# Side-chain swaps in a minibinder against an archaeal peptidase M15A domain protein

The target is an archaeal peptidase M15A C-terminal domain-containing protein.

Target sequence: MKIEAIGRLNNFSVGEKTIFEDLVFGKVESLNSDFVFFHDAFVSNMKVDYGQREGQCIIHDFNMRTHEGIDHPGGVAVDFHFRGIGLNDTVMAAIAFGYRKIFFYPEWKHRGVHCSYIPDRKGILLGYGYYQKERRNGQTVIVQKIITNTYEPKKVYEKLREVD

Starting binder: MKDRQLRYLMRLFAQIGDPEAAELFKDLMKHLSLEEVIELVLMYLMSGSADDPDWDEDEEEFEFSDDGFSSGRPPFRR

Predicted starting complex, target first:
Amino acid sequence: MKIEAIGRLNNFSVGEKTIFEDLVFGKVESLNSDFVFFHDAFVSNMKVDYGQREGQCIIHDFNMRTHEGIDHPGGVAVDFHFRGIGLNDTVMAAIAFGYRKIFFYPEWKHRGVHCSYIPDRKGILLGYGYYQKERRNGQTVIVQKIITNTYEPKKVYEKLREVD
Amino acid sequence: MKDRQLRYLMRLFAQIGDPEAAELFKDLMKHLSLEEVIELVLMYLMSGSADDPDWDEDEEEFEFSDDGFSSGRPPFRR
């Protein structure tokens, strides 16, 4: 995405920072332009449906942090939450708007979602994350695990119903 | 709440690529609750992804003290 295109966004600015104090657009050239405008339109839609204050999008990360997956480095994924909108409503709205890969994270301090922009994908991938303590090399570590609809679609839907 | 759920359902119907399936789900609204129809449509949309495991987000491990992790999303290991 060209840095000059940021000025055409309705809901984001060049100087905006994530909850981790990174610049939201610090690697703007690696962001897919169609994706960023799609997310901006989604935020505008949420402001209409829920209110201007409630629909404020708080970015966790686009592509500033290291990710093991392919969508954040590919510039087509975002982790975020809305200021005044619950997790269930956020996930349902993201699916309804046309996001194709959605993971929700009820155990994060700032509960949020991951969305991937994949316009050619026919179905959706829906999942949720949870924390699990594991012992590795004599240390206790926290590992984030994901359950997806690939094997447990009913469980994923039931979790979505519970999270607010 | 029901008005918002109905809007989401109408948007989900627009995502159903098979018009016969979309009409079936719309007809089910005569017999099922809004929540039941939303569940069925989501299960239908999720069934289309069963053969695409390469798009799963990988999880990262991190280390912290036993008193827990207090930031929002946990930091990724570098």
């Amino acid at each position: 995405m060209k840095i000059e295109a940021i000025g055409r966004l309705n809901n984001f600015s060049v100087g905006e920072k994530t909850i981790f104090e990174d610049l939201v657009f610090g690697k703007v050239e690696s962001l897919n332009s169609d994706f960023v405008f799609f997310h901006d339109a989604f935020v505008s839609n949420m402001k209409v449906d829920y209110g201007q204050r409630e629909g404020q999008c708080i970015i966790h990360d686009f592509n500033m942090r290291t990710h093991e997956g392919i969508d954040h480095p590919g510039g087509v994924a975002v982790d975020f939450h809305f200021r005044g909108i619950g997790l269930n409503d956020t996930v349902m709205a993201a699916i309804a708007f046309g996001y194709r890969k959605i993971f929700f994270y009820p155990e994060w301090k700032h509960r949020g979602v991951h969305c991937s922009y994949i316009p050619d994908r026919k179905g959706i991938l829906l999942g949720y994350g949870y924390y699990q303590k594991e012992r590795r090399n004599g240390q206790t570590v926290i590992v984030q695990k994901i359950i997806t609809n690939t094997y447990e679609p009913k469980k994923v839907y039931e979790k979505l119903r519970e999270v607010d | 709440m029901k008005d918002r759920q109905l809007r989401y359902l109408m948007r989900l119907f627009a995502q159903i690529g098979d018009p016969e399936a979309a009409e079936l789900f719309k007809d089910l609204m005569k017999h099922l609750s809004l929540e039941e129809v939303i569940e069925l449509v989501l299960m239908y949309l999720m069934s289309g992804s069963a053969d695409d495991p390469d798009w799963d987000e990988d999880e990262e491990e991190f280390e912290f003290s036993d008193d827990g992790f207090s930031s929002g999303r946990p930091p990724f290991r570098r």

All structures and binding outcomes here are predictions from modelled interfaces, and none was measured.

## L42V+F76G+R77L

Binder L42, in helix 3, lay against target M92, I95 and Y157, while loop residues F76 and R77 had no lasting contacts. Predicted binding was stronger, making this the best design so far.

V42 kept target I95 and Y157, the G76 backbone hydrogen-bonded to target R65, and L77 reached target F20. A smaller hydrophobic residue apparently sufficed at 42, though no single swap can be credited.

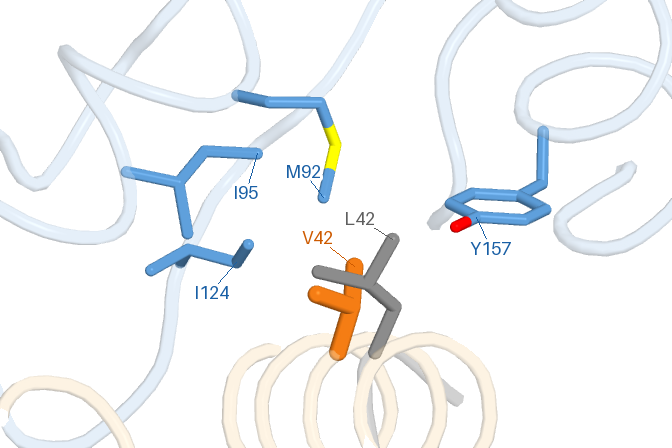
L42V beside target M92, I95, I124 and Y157, with the old side chain gray, the new one orange and target residues blue. Throughout, dashed lines are the polar contacts of just the one model drawn; a bond that most other predictions lack is treated as absent in the text.

## D58Y+R73K+P75H

Among these binder loop residues, D58 sat near the like-charged target D79, R73 grazed target K109 and Y131, and P75 grazed target R65. Predicted affinity was lower, so the swaps were dropped.

Y58 met target F103 and T148, H75 met target H67, and K73 brushed target F20. Binder S49 lost its hydrogen bond to target N149, which may have outweighed the new packing.

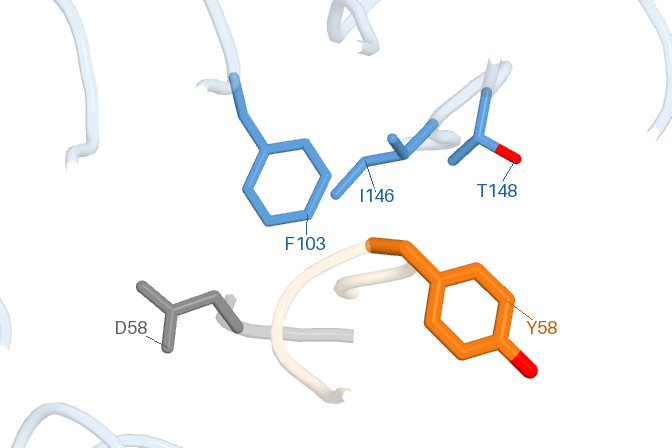
D58Y near target F103, I146 and T148, with the old binder overlaid on the new pose.

## W55F

Binder loop residue W55 rested on target F103 and L125. The modelled interaction got weaker, and the tryptophan stayed.

No reliable pose emerged. The smaller ring may have anchored this version of the loop less well, but there were no contacts to confirm it.

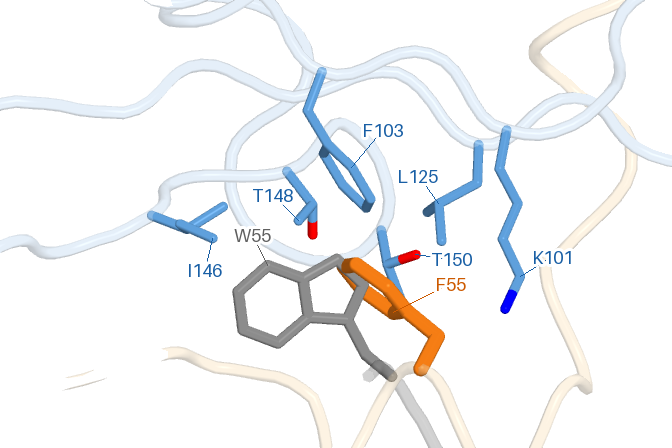
W55F with target K101, F103, L125, I146, T148 and T150.

## L12M

Binder L12, in helix 1, contacted target I95 and A96. The swap was predicted to be advantageous and was carried forward.

M12 touched the same residues, while binder Y8 moved its hydrogen bond from target Y50 to D49. Flexible methionine may have fitted this nonpolar patch more closely than branched leucine.

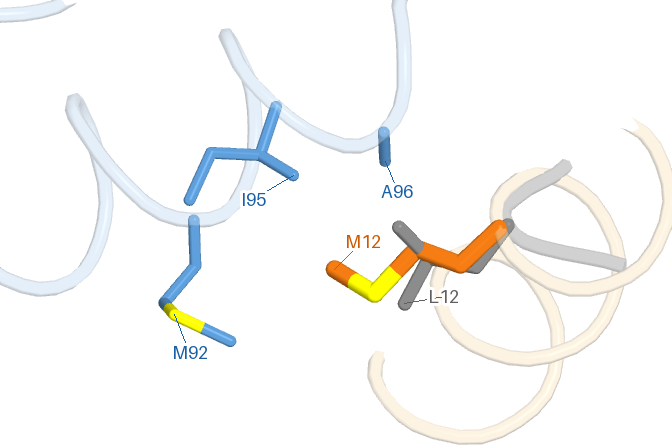
L12M beside target M92, I95 and A96.

## E35R+M46F+D52S+R78M

Binder E35 and D52 formed salt bridges with target R161 and R121, respectively. Binder M46, in helix 3, nestled among target I124, L126, N149 and P153, and R78 skimmed target F20 and H110. The result was a large predicted loss, and the design was discarded.

The binder could not be placed reliably. Removing acids that faced arginines and putting a rigid ring at 46 were both plausible causes.

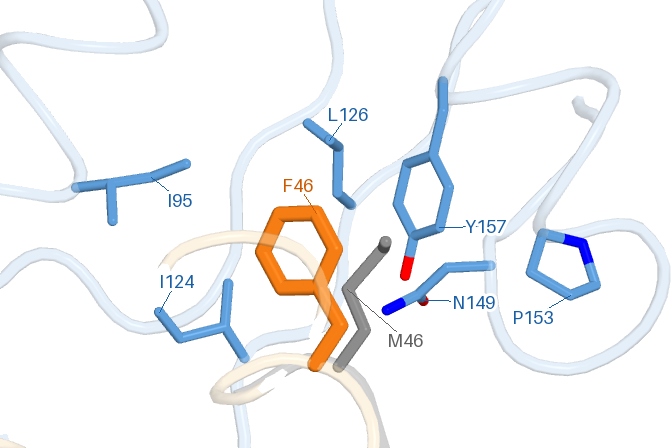
M46F with target I95, I124, L126, N149, P153 and Y157.

## F62T

Binder F62, in the strand, leaned on target Y131 and Q144. The swap was predicted to be tolerated but was not adopted.

T62 only brushed target I142, suggesting that the ring had contributed little.

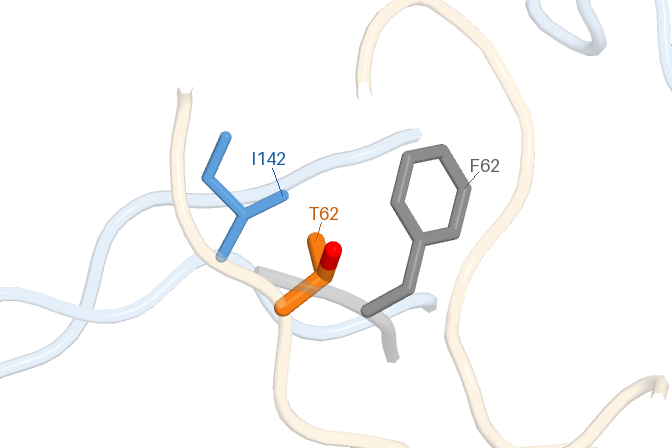
F62T near target I142, with the old binder overlaid on the new pose.

## E63V

Binder E63, also in the strand, made a salt bridge with target R136 and touched V141. Predicted affinity was about the same, and E63 stayed.

V63 kept target V141, and binder D66 gained a salt bridge with target K133. That pairing, or valine's preference for strands, may have offset the lost charge.

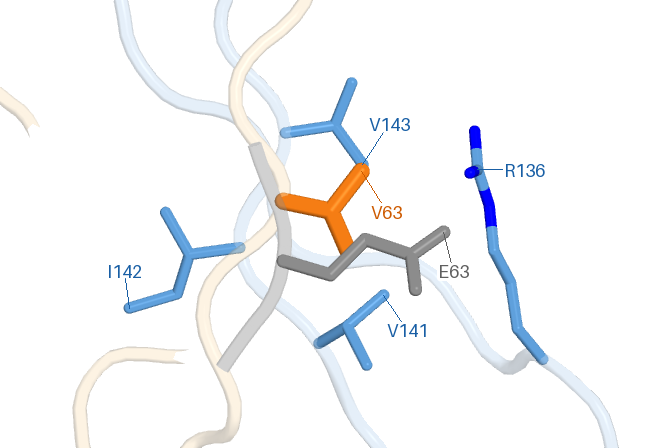
E63V beside target R136, V141, I142 and V143.

## Y8N+R11M+D54A+W55F

In helix 1, binder Y8 hydrogen-bonded to target D49 and covered M92, A93 and A96, while binder R11 touched target A96. In the binder loop, D54 paired with target K101 and W55 now only grazed target L125. Together the swaps gave a predicted gain and became the best design so far.

N8 retained target A96, M11 contacted target A96 and F97, and A54 rested on target R121. F55 settled into a pocket of target R100, K101, I118, R121, G123, I124 and L125, where nonpolar groups and the stems of basic side chains could surround a ring. Since W55F alone had been unfavorable earlier, this fit probably depended on other changes, perhaps D54A releasing the loop from target K101.

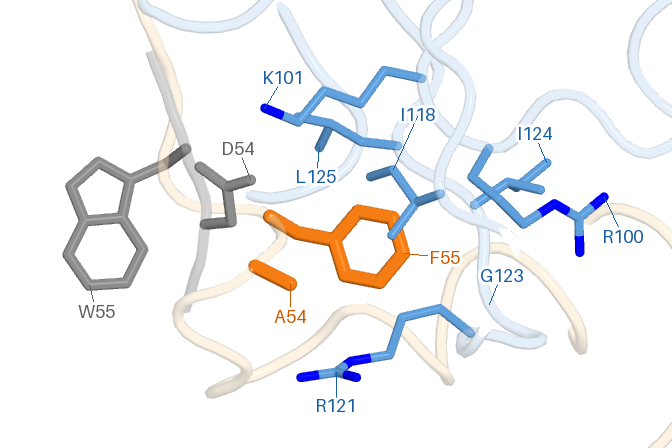
W55F and D54A with target R100, K101, I118, R121, G123, I124 and L125, the old binder overlaid on the new pose.

## Q15D+M46F+F55W+E61Y

Binder Q15, in helix 1, hydrogen-bonded to target R100 and the backbone of I95 and A96. Binder M46 lay against target I124, L126, N149 and P153, F55 filled its pocket, and E61 paired with target K145. Predicted binding was much weaker, and nothing was kept.

The pose shifted, and binder R4 and R7 lost their bonds to target D49. D15 merely brushed target K122, F46 moved to target N149 and T150, W55 had no stable partner, and Y61 touched target V143. Aspartate cannot donate hydrogen bonds as glutamine does, and the larger rings may not have fitted, but these effects could not be separated.

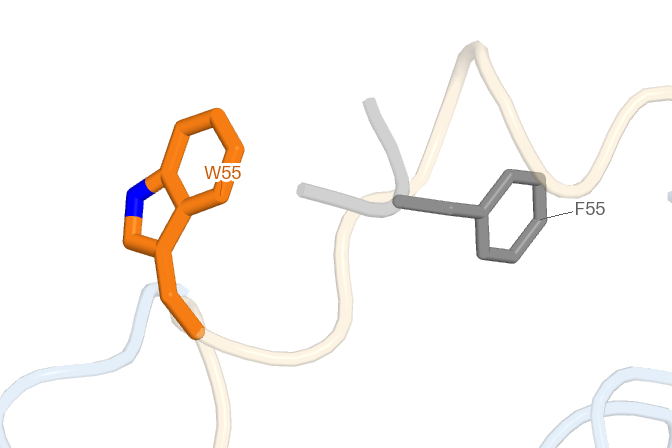
F55W with the old binder overlaid on the new pose and no target residue close enough to draw.

## E59L+F69V+P75S+R78M

These binder loop residues made only glancing contacts: E59 with target I146, F69 with target I142, P75 with target R65 and W108, and R78 with target F20. The modelled interaction was essentially unchanged, so the best design so far stood.

L59 packed against target F103 and I146, and M78 against target H110, while V69 and S75 found no steady partners. These positions seemed peripheral.

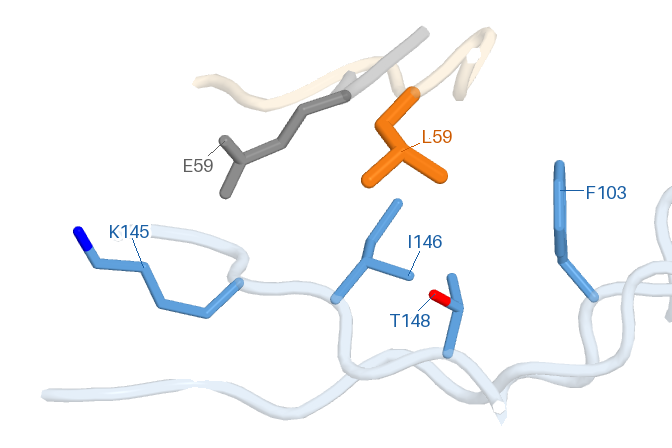
E59L beside target F103, K145, I146 and T148.

## D58H+E60M+F62Y+F69I

Binder D58 touched target G69 and hydrogen-bonded to the I70 backbone, close to the acidic D71. Binder F62 paired backbones with target Q144, E60 grazed target E68 and I146, and F69 grazed target I142. There was no clear predicted gain or loss, and the swaps were left out.

H58 kept only target G69, perhaps trading a hydrogen bond for less repulsion. Y62 preserved the backbone pairing and reached target E68, while M60 and I69 made little or no contact.

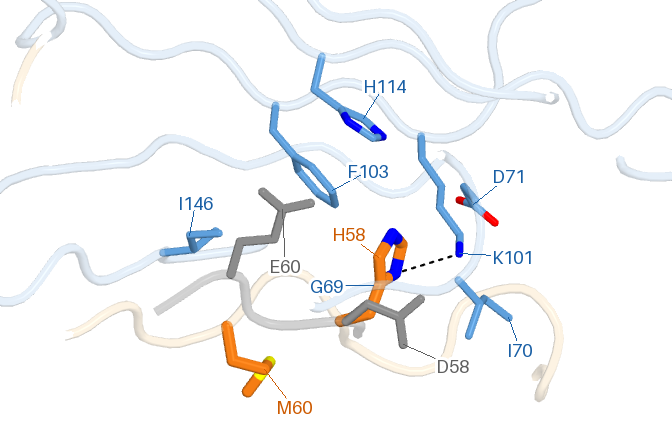
D58H and E60M with target G69, I70, D71, K101, F103, H114 and I146.

## R4M+A54T+L77A+R78Q

Binder R4, in helix 1, hydrogen-bonded to the target D49 backbone and lay on Y50. Binder A54 touched target R121, and L77 and R78 skimmed target F20. The combination was predicted to be damaging and was set aside.

M4 contacted target D49 and Y50 without the hydrogen bond, T54 only grazed target Y151, and A77 and Q78 stayed marginal. Binder F55 lost target R100, I118 and G123, so branched threonine may have unseated its neighbor.

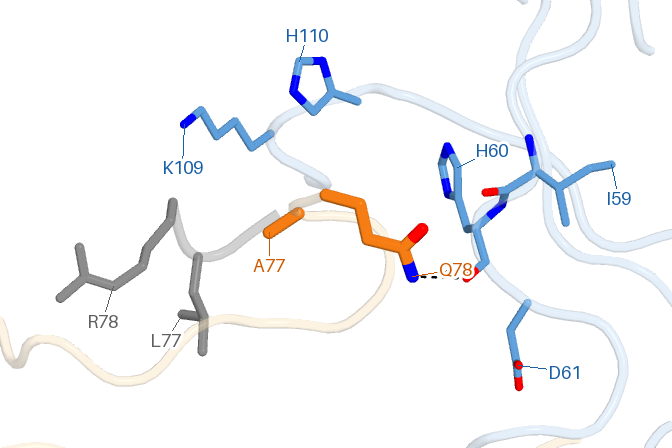
R78Q and L77A near target I59, H60, D61, K109 and H110, with the old binder overlaid on the new pose.

## E63V+F64Y+R73M

Binder E63 contacted target R136 and V141, and R73 lay on target W108. Binder F64 packed against target Y131 and I142, pairing backbones with the latter. Predicted affinity held level, and the swaps were not retained.

V63 gave up the salt bridge and M73 made only light contacts. Y64 kept both packing and backbone pairing, so the extra hydroxyl appeared easy to accommodate.

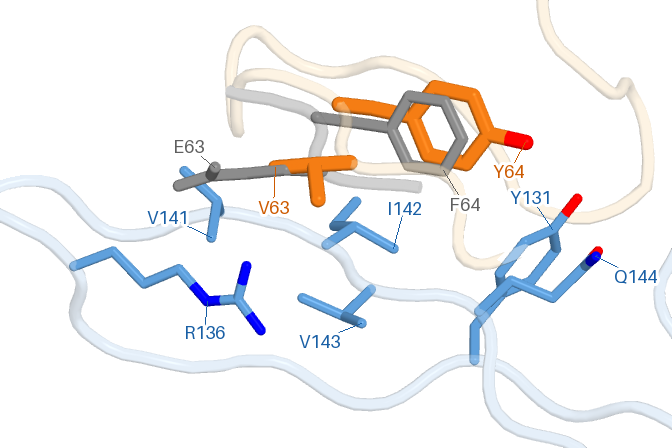
F64Y and E63V beside target Y131, R136, V141, I142, V143 and Q144.

## R73M

Binder R73, resting on target W108, was now swapped alone. The change was predicted to be neutral, and the arginine stayed.

M73 just brushed target F20, implying that the contact with target W108 was dispensable.

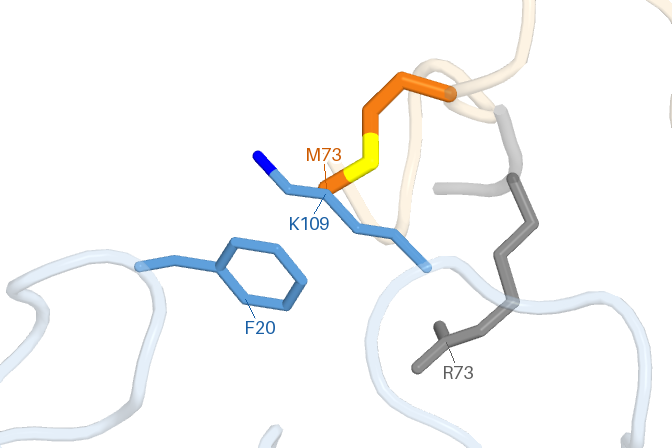
R73M near target F20 and K109, with the old binder overlaid on the new pose.

## D52E+F64L+P75F

Binder D52 formed a salt bridge with target R121, F64 engaged target Y131 and I142, and P75 grazed target R65 and W108. Predicted binding was weaker, so this design was dropped.

E52 kept the salt bridge, but the pose shifted, and binder F55 lost target R100 and I118. L64 lost target Y131 and the backbone pairing, and F75 had no steady contact. Either the longer acid or the missing ring at 64 could have disturbed the fit.

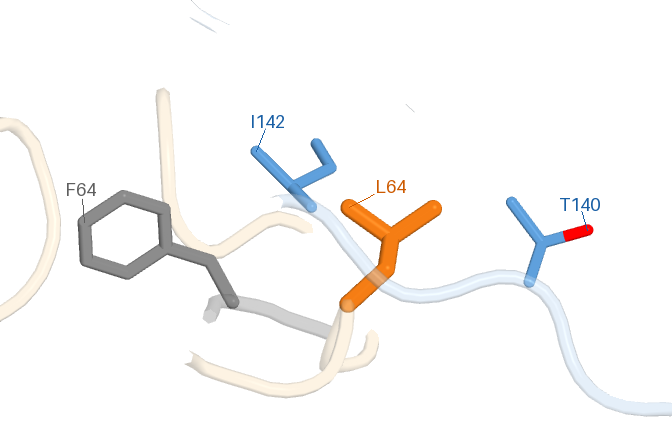
F64L near target T140 and I142, with the old binder overlaid on the new pose.

## The final design and what the target wants

The best design overall carried Y8N+R11M+L12M+L42V+D54A+W55F+F76G+R77L. Its predicted binding was much stronger than that of the starting binder, and its interface was modelled with confidence.

Final binder: MKDRQLRNLMMMFAQIGDPEAAELFKDLMKHLSLEEVIELVVMYLMSGSADDPAFDEDEEEFEFSDDGFSSGRPPGLR

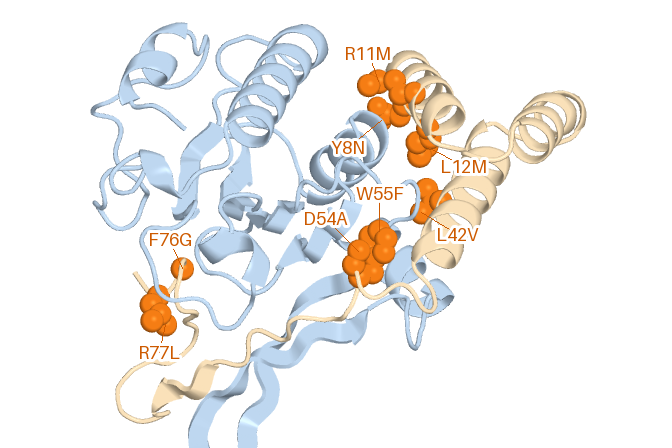
The final complex, with the target pale blue, the binder pale orange and side chains that differ from the start as orange spheres.

In binder helix 1, the predictions favor methionine at 12, and possibly 11, over target I95 to F97. Polar anchors flank this patch: binder R4 and R7 at target D49, and binder Q15 at target R100 and the nearby backbone. In helix 3, they favor hydrophobic residues at 42, 43, 45 and 46, with binder S49 hydrogen-bonding to target I124 and N149.

In the binder loop, the preferred arrangement is a short acid at 52 facing target R121, then a small residue at 54 and phenylalanine at 55 in the pocket around target I118 and L125. The strand pairs its backbone with target I142 and Q144 and seems to prefer an aromatic at 64. Positions 62, 63, 69 and 73 accepted substitutions with little predicted effect.

The predictions argue against phenylalanine at 46, removing the hydrogen-bond donors at 4 and 15, reversing the charge at 35, and disturbing positions 52 to 55. Most of these cautions come from combined swaps, so they are less certain for any single residue.